Q: How can a small protein cover a surface where greasy side chains lie among acidic ones, with exposed loop backbone alongside? That is the problem at this site on a thioredoxin-like fold domain-containing protein from an unclassified Sulfurospirillum.

The target sequence is: MYVLKLFLRVAFVFFISSHTVFAQNYELKCVAEKALKEKKLLLISVVSENCYFCKKMDKDVFSNKRVIKKIHKQYERIAIIAGVESIPNFLHVEAYPTNFLIDPKTFNIIDEYVGYIGAKDFLELLDMVYKLEMSHKNVEND

The 94-residue minibinder starts as: RRVTLRDDGESVTAELFPDGRLRVLDVSPDFLELLKRRRPKPPLPDLTRLDGRPYVYYFRVFPADPDDPAAARRRSPVRDGYRILATRLYPAPN

The predicted pose of the binder on its target:
């Protein structure tokens, strides 16, 4: 009886852990599929706790409703807090914040921006990349 | 690999990754001044030829916060108080 209860508890912990990893991968895949359907790209923001420039960029860009609304027209965003969440293995992060522009079909890194970038400059970078990538993709798909 | 993207005294040295991304390593002073003068205007497209094939790419330059340690890293070169970024290479028509 106790051995069965122990196995059930150990199996439950494995089940929860596997579901957590699966849920993280599922979330990324679901966001990527949504981006593909809506003709958007992925924006993955990697930040750390107690990061001054991460908080500054969050205030100026990602928590600014006017700015994030413009970003969302072209990008689906995921934020990852290093040390709290797992960083996907294909992302190599050396400093925070780092913002990755990702092809939602292939998960190729289109571009990588290390460090703080203000709202005006960031919107210009994102819009430029979006237009270039969507022009390139339309040629390939046709 | 390391590439030179301009050839007229307004040079750019960059690292080209196998996937076509660029990391700017250095820019000549004359080119930096050109980019700074154009900053409020749309990004300037630039053309280059690598291994006989044409590519297009764009530069952006913006002020660097001297207190941002990430801006001081080699991945985001800073020149004269400005950060310099290039897009990846895109195949040019013909």
């Amino acid at each position: 009886m106790y051995v069965l209860k122990l196995f059930l508890r150990v199996a439950f912990v494995f089940f929860i852990s596997s579901h957590t990893v699966f849920a993280q991968n599922y979330e990324l895949k679901c966001v990527a599929e949504k981006a593909l359907k809506e003709k958007k790209l992925l924006l993955i923001s990697v930040v750390s706790e107690n990061c001054y420039f991460c908080k500054k960029m969050d205030k100026d860009v990602f928590s600014n409703k006017r700015v994030i609304k413009k970003i969302h027209k072209q990008y689906e965003r995921i934020a990852i807090i290093a040390g709290v969440e797992s960083i996907p293995n294909f992302l190599h992060v050396e400093a925070y914040p780092t913002n990755f522009l990702i092809d939602p079909k292939t998960f190729n890194i289109i571009d990588e921006y290390v460090g703080y970038i203000g709202a005006k400059d960031f919107l210009e970078l994102l819009d430029m990349v979006y237009k270039l990538e969507m022009s390139h993709k339309n040629v390939e798909n046709d | 690999r390391r590439v030179t993207l301009r050839d007229d005294g307004e040079s750019v040295t960059a690292e080209l990754f196998p996937d076509g991304r660029l990391r700017v390593l250095d820019v000549s002073p004359d080119f930096l001044e050109l980019l700074k003068r154009r900053r409020p205007k749309p990004p300037l497209p630039d053309l280059t030829r690598l291994d006989g094939r044409p590519y297009v790419y764009y530069f952006r330059v913006f002020p660097a916060d001297p207190d941002d340690p990430a801006a001081a890293r080699r991945r985001s070169p800073v020149r004269d108080g400005y950060r310099i970024l290039a897009t990846r290479l895109y195949p040019a028509p013909n």

A: Burying the greasy groups risks stranding the polar ones without partners. The structures here are computed, and each outcome comes from comparing modelled interfaces rather than from measurement. Every round alters the binder and is judged against the parent sequence, the best design up to that point.

Q: The opening round combines R21→H, R39→F and L85→F. Strand residue R21 pairs with target E112, loop residue R39 with target D121, and L85, in a strand, rests against target Y113. What happens?

A: The set is expected to hurt, so the parent sequence stays. H21 meets target I109 and F85 reaches Y113 and I117, but F39 has no lasting partner. Losing the original salt bridges may outweigh the added nonpolar contact, though the replacements cannot be separated here.

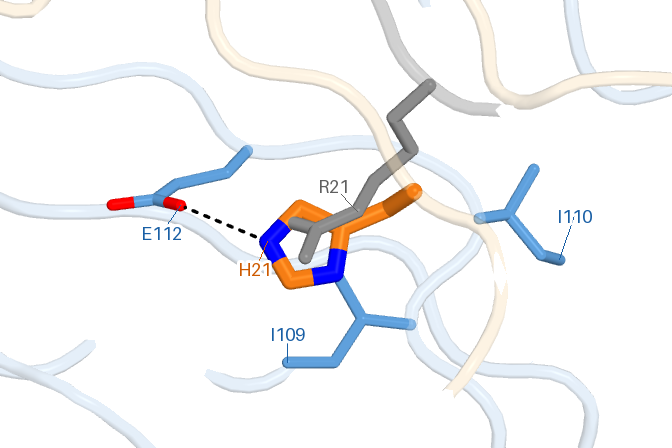
R21→H near target I109, I110 and E112, with the old side chain gray, the new one orange and the target blue. These views use one predicted model apiece and draw its polar contacts as dashes; the discussion ignores those that don't recur across predictions.

Q: Loop residue D68 lies against target F53 and hydrogen-bonds to the backbone of target Y116. What about D68→H?

A: This is expected to hurt badly, and the model can no longer place the binder reliably. A bulkier ring probably cannot reproduce the small carboxylate's bond to the backbone.

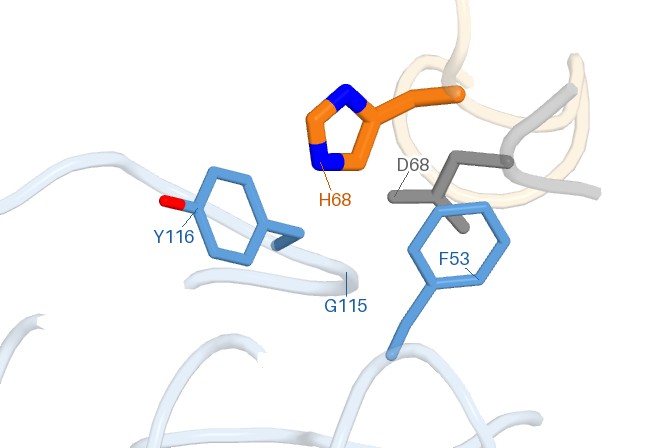
D68→H beside target F53, G115 and Y116.

Q: A71, in the same loop, has no consistent contact with the target. How does A71→F fare?

A: It is expected to help, and F71 enters the parent sequence. The ring grazes target V114, G115 and Y116, while binder R75 loses its salt bridge to target E112. The ring may cover surface that alanine cannot reach, although such light contact is only a partial explanation.

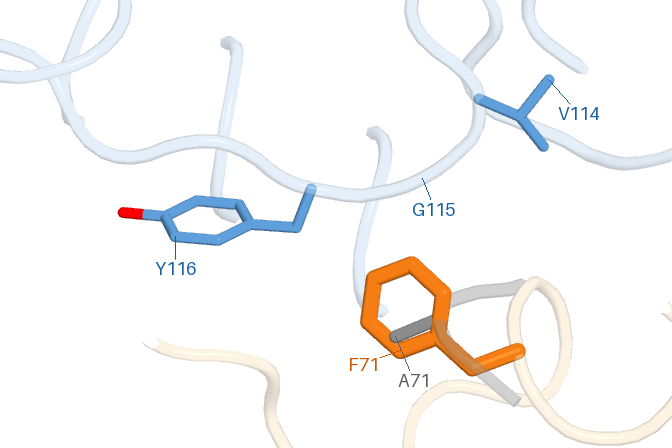
A71→F beside target V114, G115 and Y116.

Q: Take D19→S, Y58→I and F71→E together. Loop residue D19 brushes target I109, strand residue Y58 covers target M128 and L132, and F71 grazes the target's V114 to Y116 stretch.

A: Expect these to hurt severely; no dependable binding arrangement emerges. Removing aromatic cover from both the target's helix and its loop is a plausible cause, but no single replacement can be blamed.

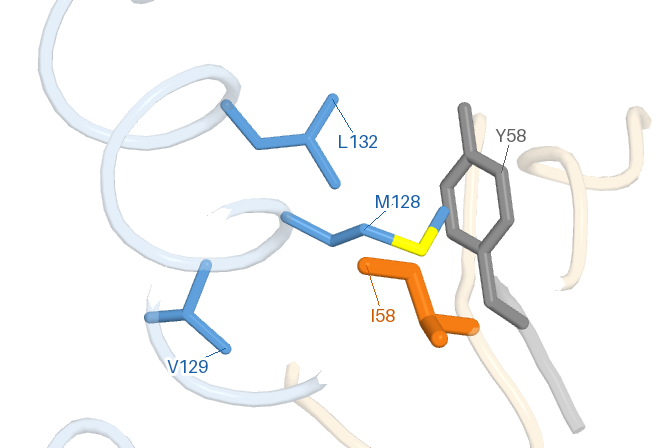
Y58→I facing target M128, V129 and L132.

Q: What of P40→E, D68→A and A70→P, all in loops? P40 skims target K120 and E124, D68 holds target F53 and the Y116 backbone, and A70 sits against target V114.

A: Together they are expected to hurt. E40 and P70 make no persistent contact, and A68 only brushes F53. Binder F71 gains target A95 and binder R75 regains target E112, apparently too little to make up for the lost backbone bond and other contacts.

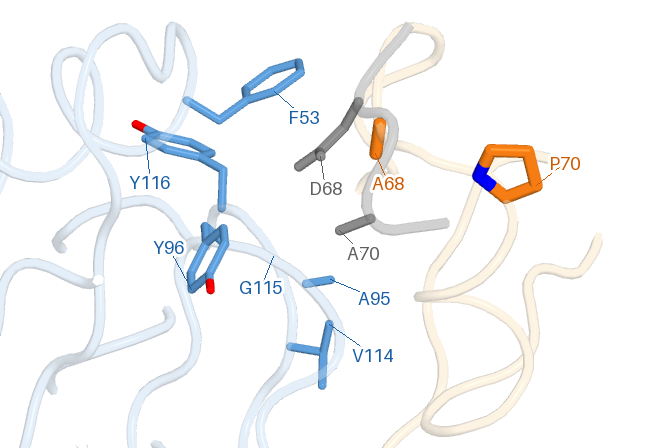
D68→A and A70→P near target F53, V114 and Y116.

Q: And P40→G alone, at the proline that skims target K120 and E124?

A: That one is expected to help and is carried forward. G40 has no regular target contact, but binder P91 gains a backbone hydrogen bond with target H136, while binder R60 leaves target L125. Glycine's flexibility may let the binder settle differently; the local contacts do not explain the gain.

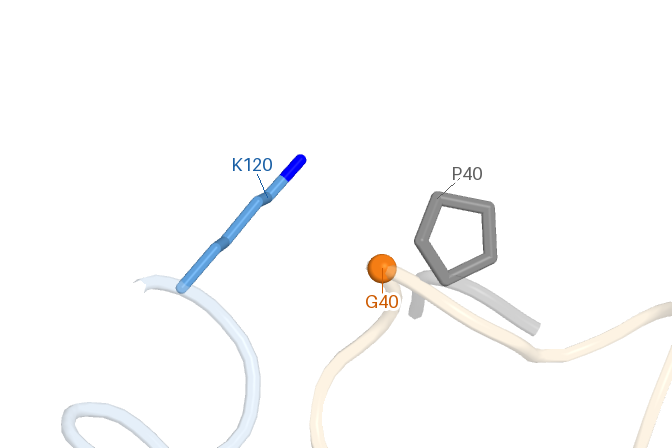
P40→G near target K120.

Q: Strand residue F62 lies over target I117, D121 and L125. What does F62→K do?

A: The replacement is expected to hurt greatly, leaving the binder's position uncertain. Lysine might seem a match for D121, but it probably brings charge onto a patch where I117 and L125 need nonpolar cover.

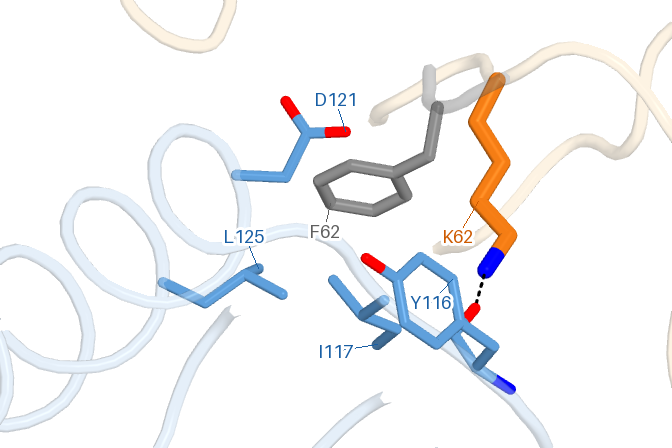
F62→K facing target I117, D121 and L125.

Q: Suppose D68→A comes by itself, at the residue touching target F53 and the Y116 backbone.

A: It is expected to hurt a great deal. A68 keeps only a trace of contact with F53, and the hydrogen bond disappears, despite small gains such as binder F71 meeting target A95. Since histidine also fares poorly, aspartate's particular size and hydrogen bonding seem to matter.

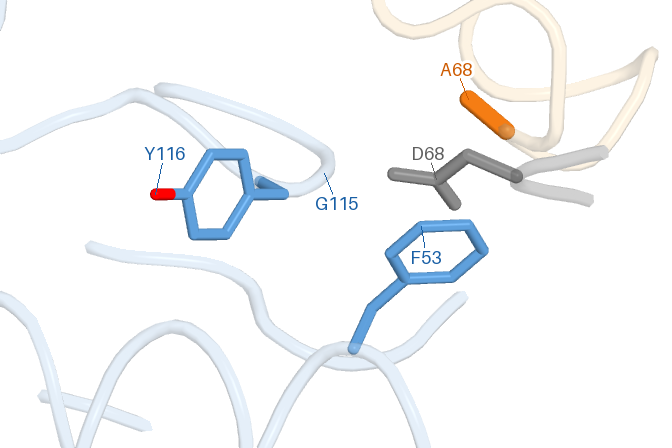
D68→A beside target F53, G115 and Y116.

Q: Now D68→A comes with D7→E and P45→S. D68 has those same partners, while loop residues D7 and P45 make no stable target contact.

A: Again the changes are expected to hurt heavily. E7 and S45 find no partners, A68 merely grazes target F53, and binder D65 and A70 lose target F53 and V114 respectively. D68→A could account for this, given its effect alone.

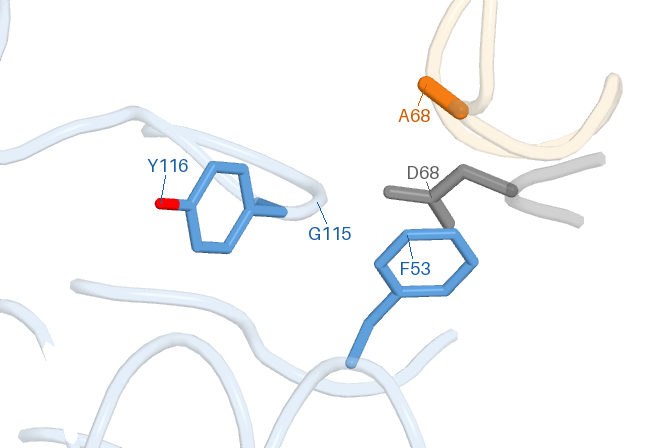
D68→A near target F53, G115 and Y116.

Q: Near the binder's C terminus, loop residue Y90 lies along target L132, E133 and H136 and hydrogen-bonds to E133. How about Y90→Q?

A: Predictions say it should hurt considerably. Q90 keeps only H136, with which it forms a backbone hydrogen bond. Binder L89 takes up target L132, but binder R88 loses its salt bridge to E133. Glutamine apparently cannot replace a broad ring tipped with a hydroxyl.

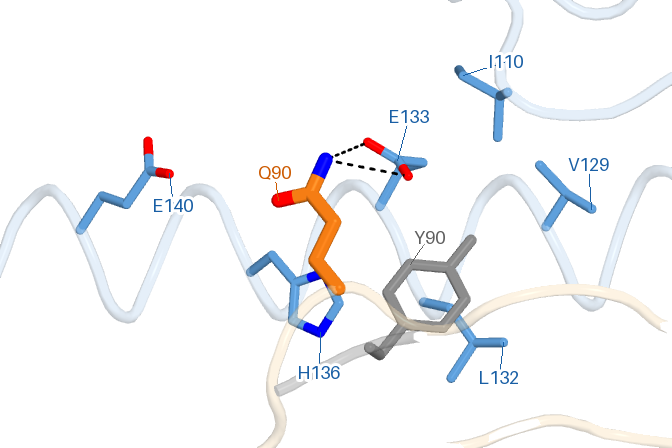
Y90→Q beside target L132, E133 and H136.

Q: What does D7→E do alone, at a loop position with no regular target partner?

A: It is expected to make little difference and is not kept. E7 also stays clear of the target and preserves the charge. The bond from binder P91 to target H136 drops out, suggesting it is not decisive.

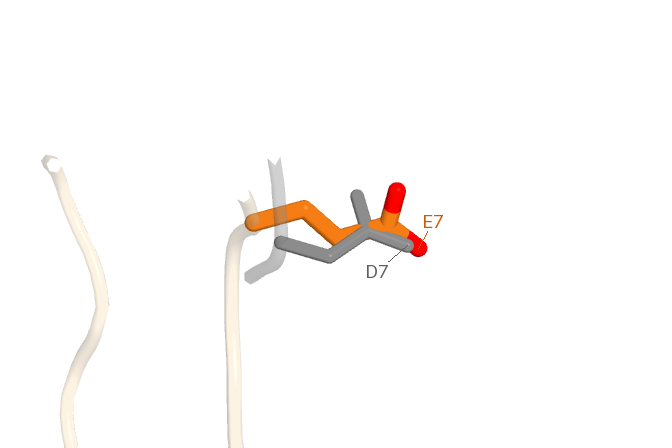
D7→E, with no target residue close enough to be drawn.

Q: Consider R21→L, P43→V and S76→R. R21 touches target I109 and pairs with target E112, loop residue P43 rests on target M128, and loop residue S76 has no settled contact.

A: This combination is expected to hurt sharply, with no trustworthy placement of the binder. Leucine cannot form the salt bridge and valine may reshape the loop at M128, but their shares, and that of R76, are unknown.

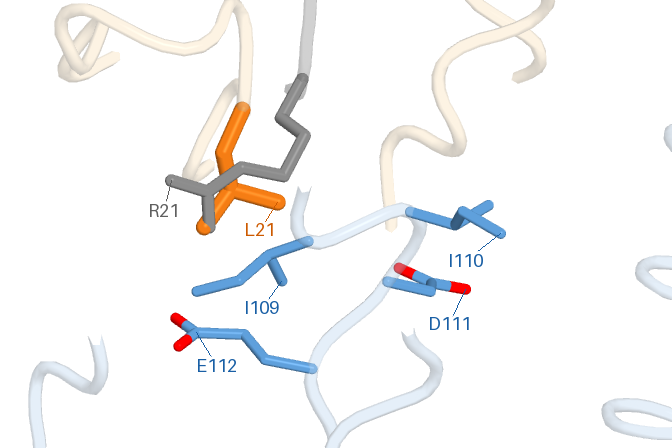
R21→L near target I109, I110, D111 and E112.

Q: What about F62→M, R75→S and R88→H? F62 covers target I117, D121 and L125, while loop residues R75 and R88 pair with target E94 and E133 respectively.

A: They are expected to hurt. M62 keeps the ring's partners, but S75 only skims E94 and H88 just reaches target I110. The lost salt bridges may be responsible, though methionine could also fit less well.

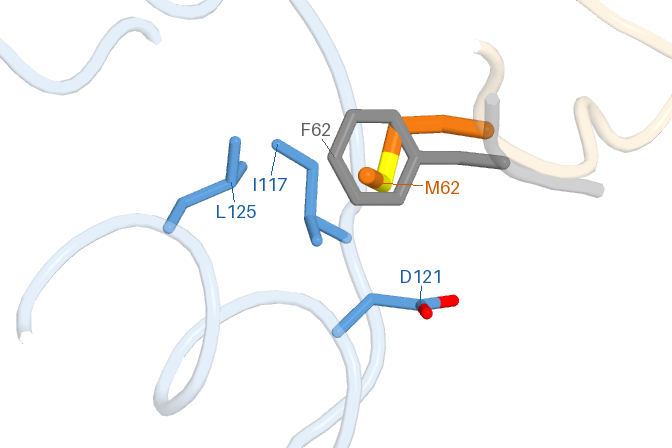
F62→M facing target I117, D121 and L125.

Q: R75 lies against target E94 and forms a salt bridge with it. What follows from R75→K?

A: No real change is expected, so the parent sequence keeps arginine. K75 preserves both interactions, suggesting that either positive side chain serves. Binder R88 loses its bridge to target E133 at no evident cost.

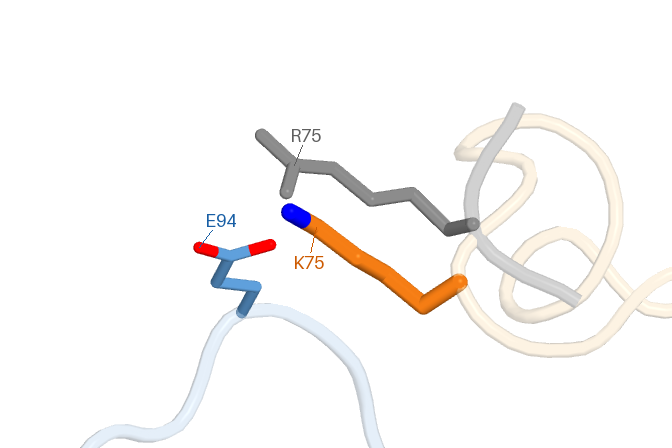
R75→K beside target E94.

Q: And R39→F by itself, where the arginine pairs with target D121?

A: Alone, it is expected to hurt substantially. F39 finds no lasting contact, and binder R88 and P91 lose their bonds to target E133 and H136. The likely cause is that a neutral ring cannot balance D121's charge.

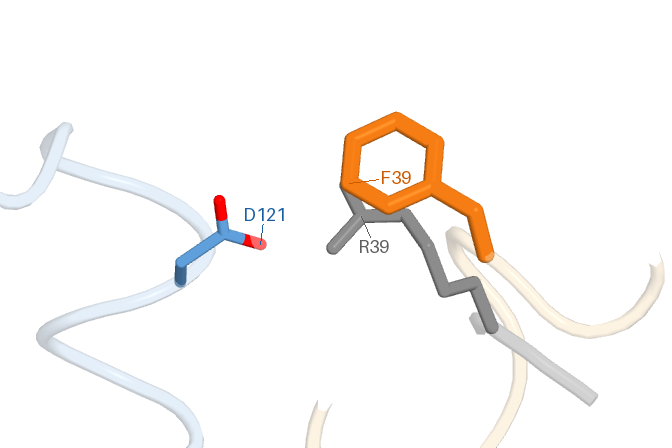
R39→F near target D121.

Q: Next come L47→Y and I84→V in strands and A64→V in a loop. None of the old residues consistently touches the target.

A: The trio is expected to help, and all three join the parent sequence. The new residues also lack steady contact. Binder R60 and L85 now reach target L125, while binder F62 leaves it and A70 leaves target V114. Altered packing within the binder may shift its binding face, but no individual replacement can take the credit.

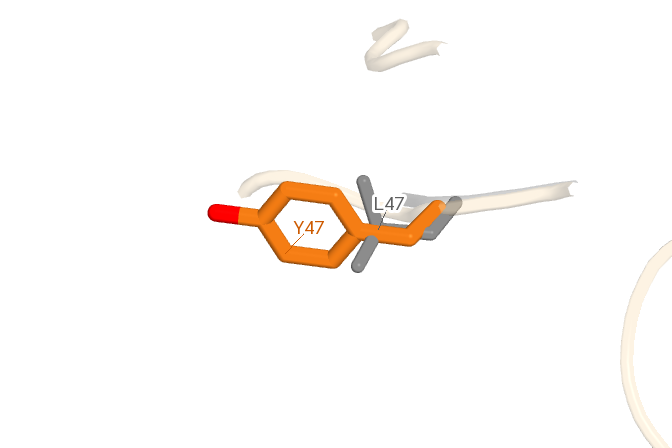
L47→Y, with no target residue near enough to be shown.

Q: In this parent sequence, loop residue R73 forms a salt bridge with target E94. How does R73→H do?

A: It is expected to hurt markedly. H73 loses touch with the target, and binder F62, L85 and Y90 give up target I117, L125 and L132 respectively, despite some new contacts elsewhere. Shorter and mostly neutral, histidine probably cannot hold E94.

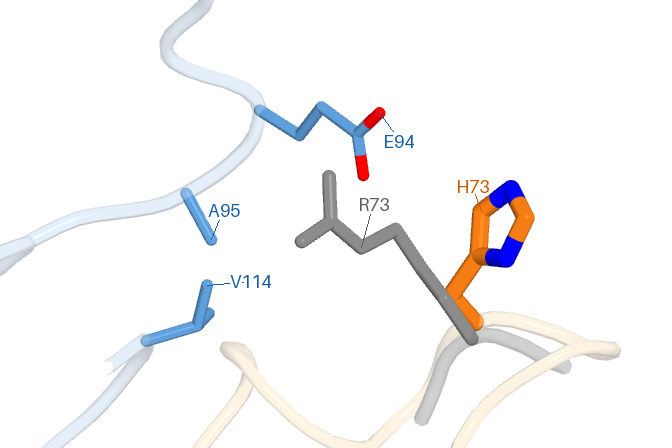
R73→H near target E94, A95 and V114.

Q: What about the loop replacements A70→D, F71→D and D80→P? A70 lightly touches target A95, Y96, V114 and G115, F71 rests on G115, and D80 has no regular partner.

A: The group is expected to hurt badly. D70 only brushes target Y96, D71 and P80 make no stable contact, and binder D68 loses its bond to the target Y116 backbone. Extra negative charge beside D68 may disturb the loop, although the proline could contribute.

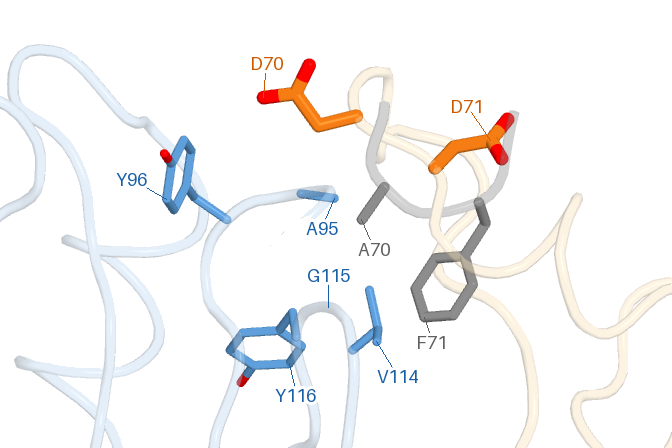
A70→D and F71→D near target Y96, V114, G115 and Y116.

Q: Which design comes out best overall?

A: The one carrying P40→G, L47→Y, A64→V, A71→F and I84→V. It is predicted to be far better than the start, with a confidently modelled interface.

Its sequence is: RRVTLRDDGESVTAELFPDGRLRVLDVSPDFLELLKRRRGKPPLPDYTRLDGRPYVYYFRVFPVDPDDPAFARRRSPVRDGYRVLATRLYPAPN

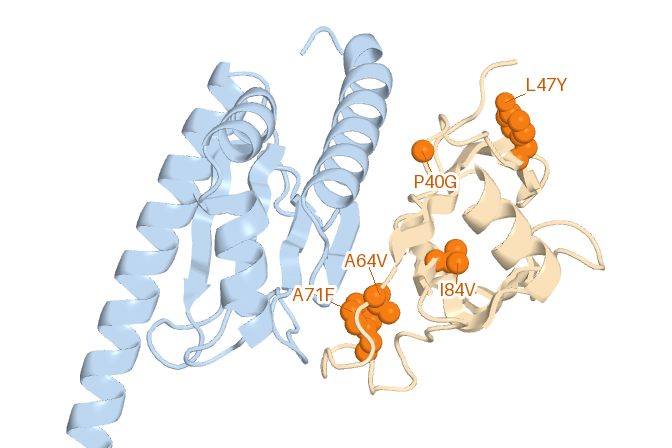
The whole final complex, with the target pale blue, the binder pale orange and the side chains that differ from the start as orange spheres.

Q: So what does this target want from a binder?

A: The predictions favor a nonpolar center bordered by well-placed polar partners. Binder Y58, R60, F62 and L85 cover target Y113, I117, L125, M128 and L132, supported by P43 and T87. Binder Y90 supplies a ring and hydroxyl for target L132, E133 and H136. At the target's loop, the models favor aspartate at binder position 68, bonding to the Y116 backbone beside F53, and phenylalanine at binder position 71, against G115.

The acidic residues are best met by positive side chains: binder R39 for target D121, and binder R73 with arginine or lysine at 75 for target E94. Glycine at binder position 40 and the combined Y47, V64 and V84 are also favored, apparently indirectly.

The predictions argue against removing the charge at binder position 39 or 73, putting lysine at 62, trading D68 for alanine or histidine, or giving up the ring at 90. Acids at 70 and 71 also look unfavorable, though that evidence comes only from combined replacements.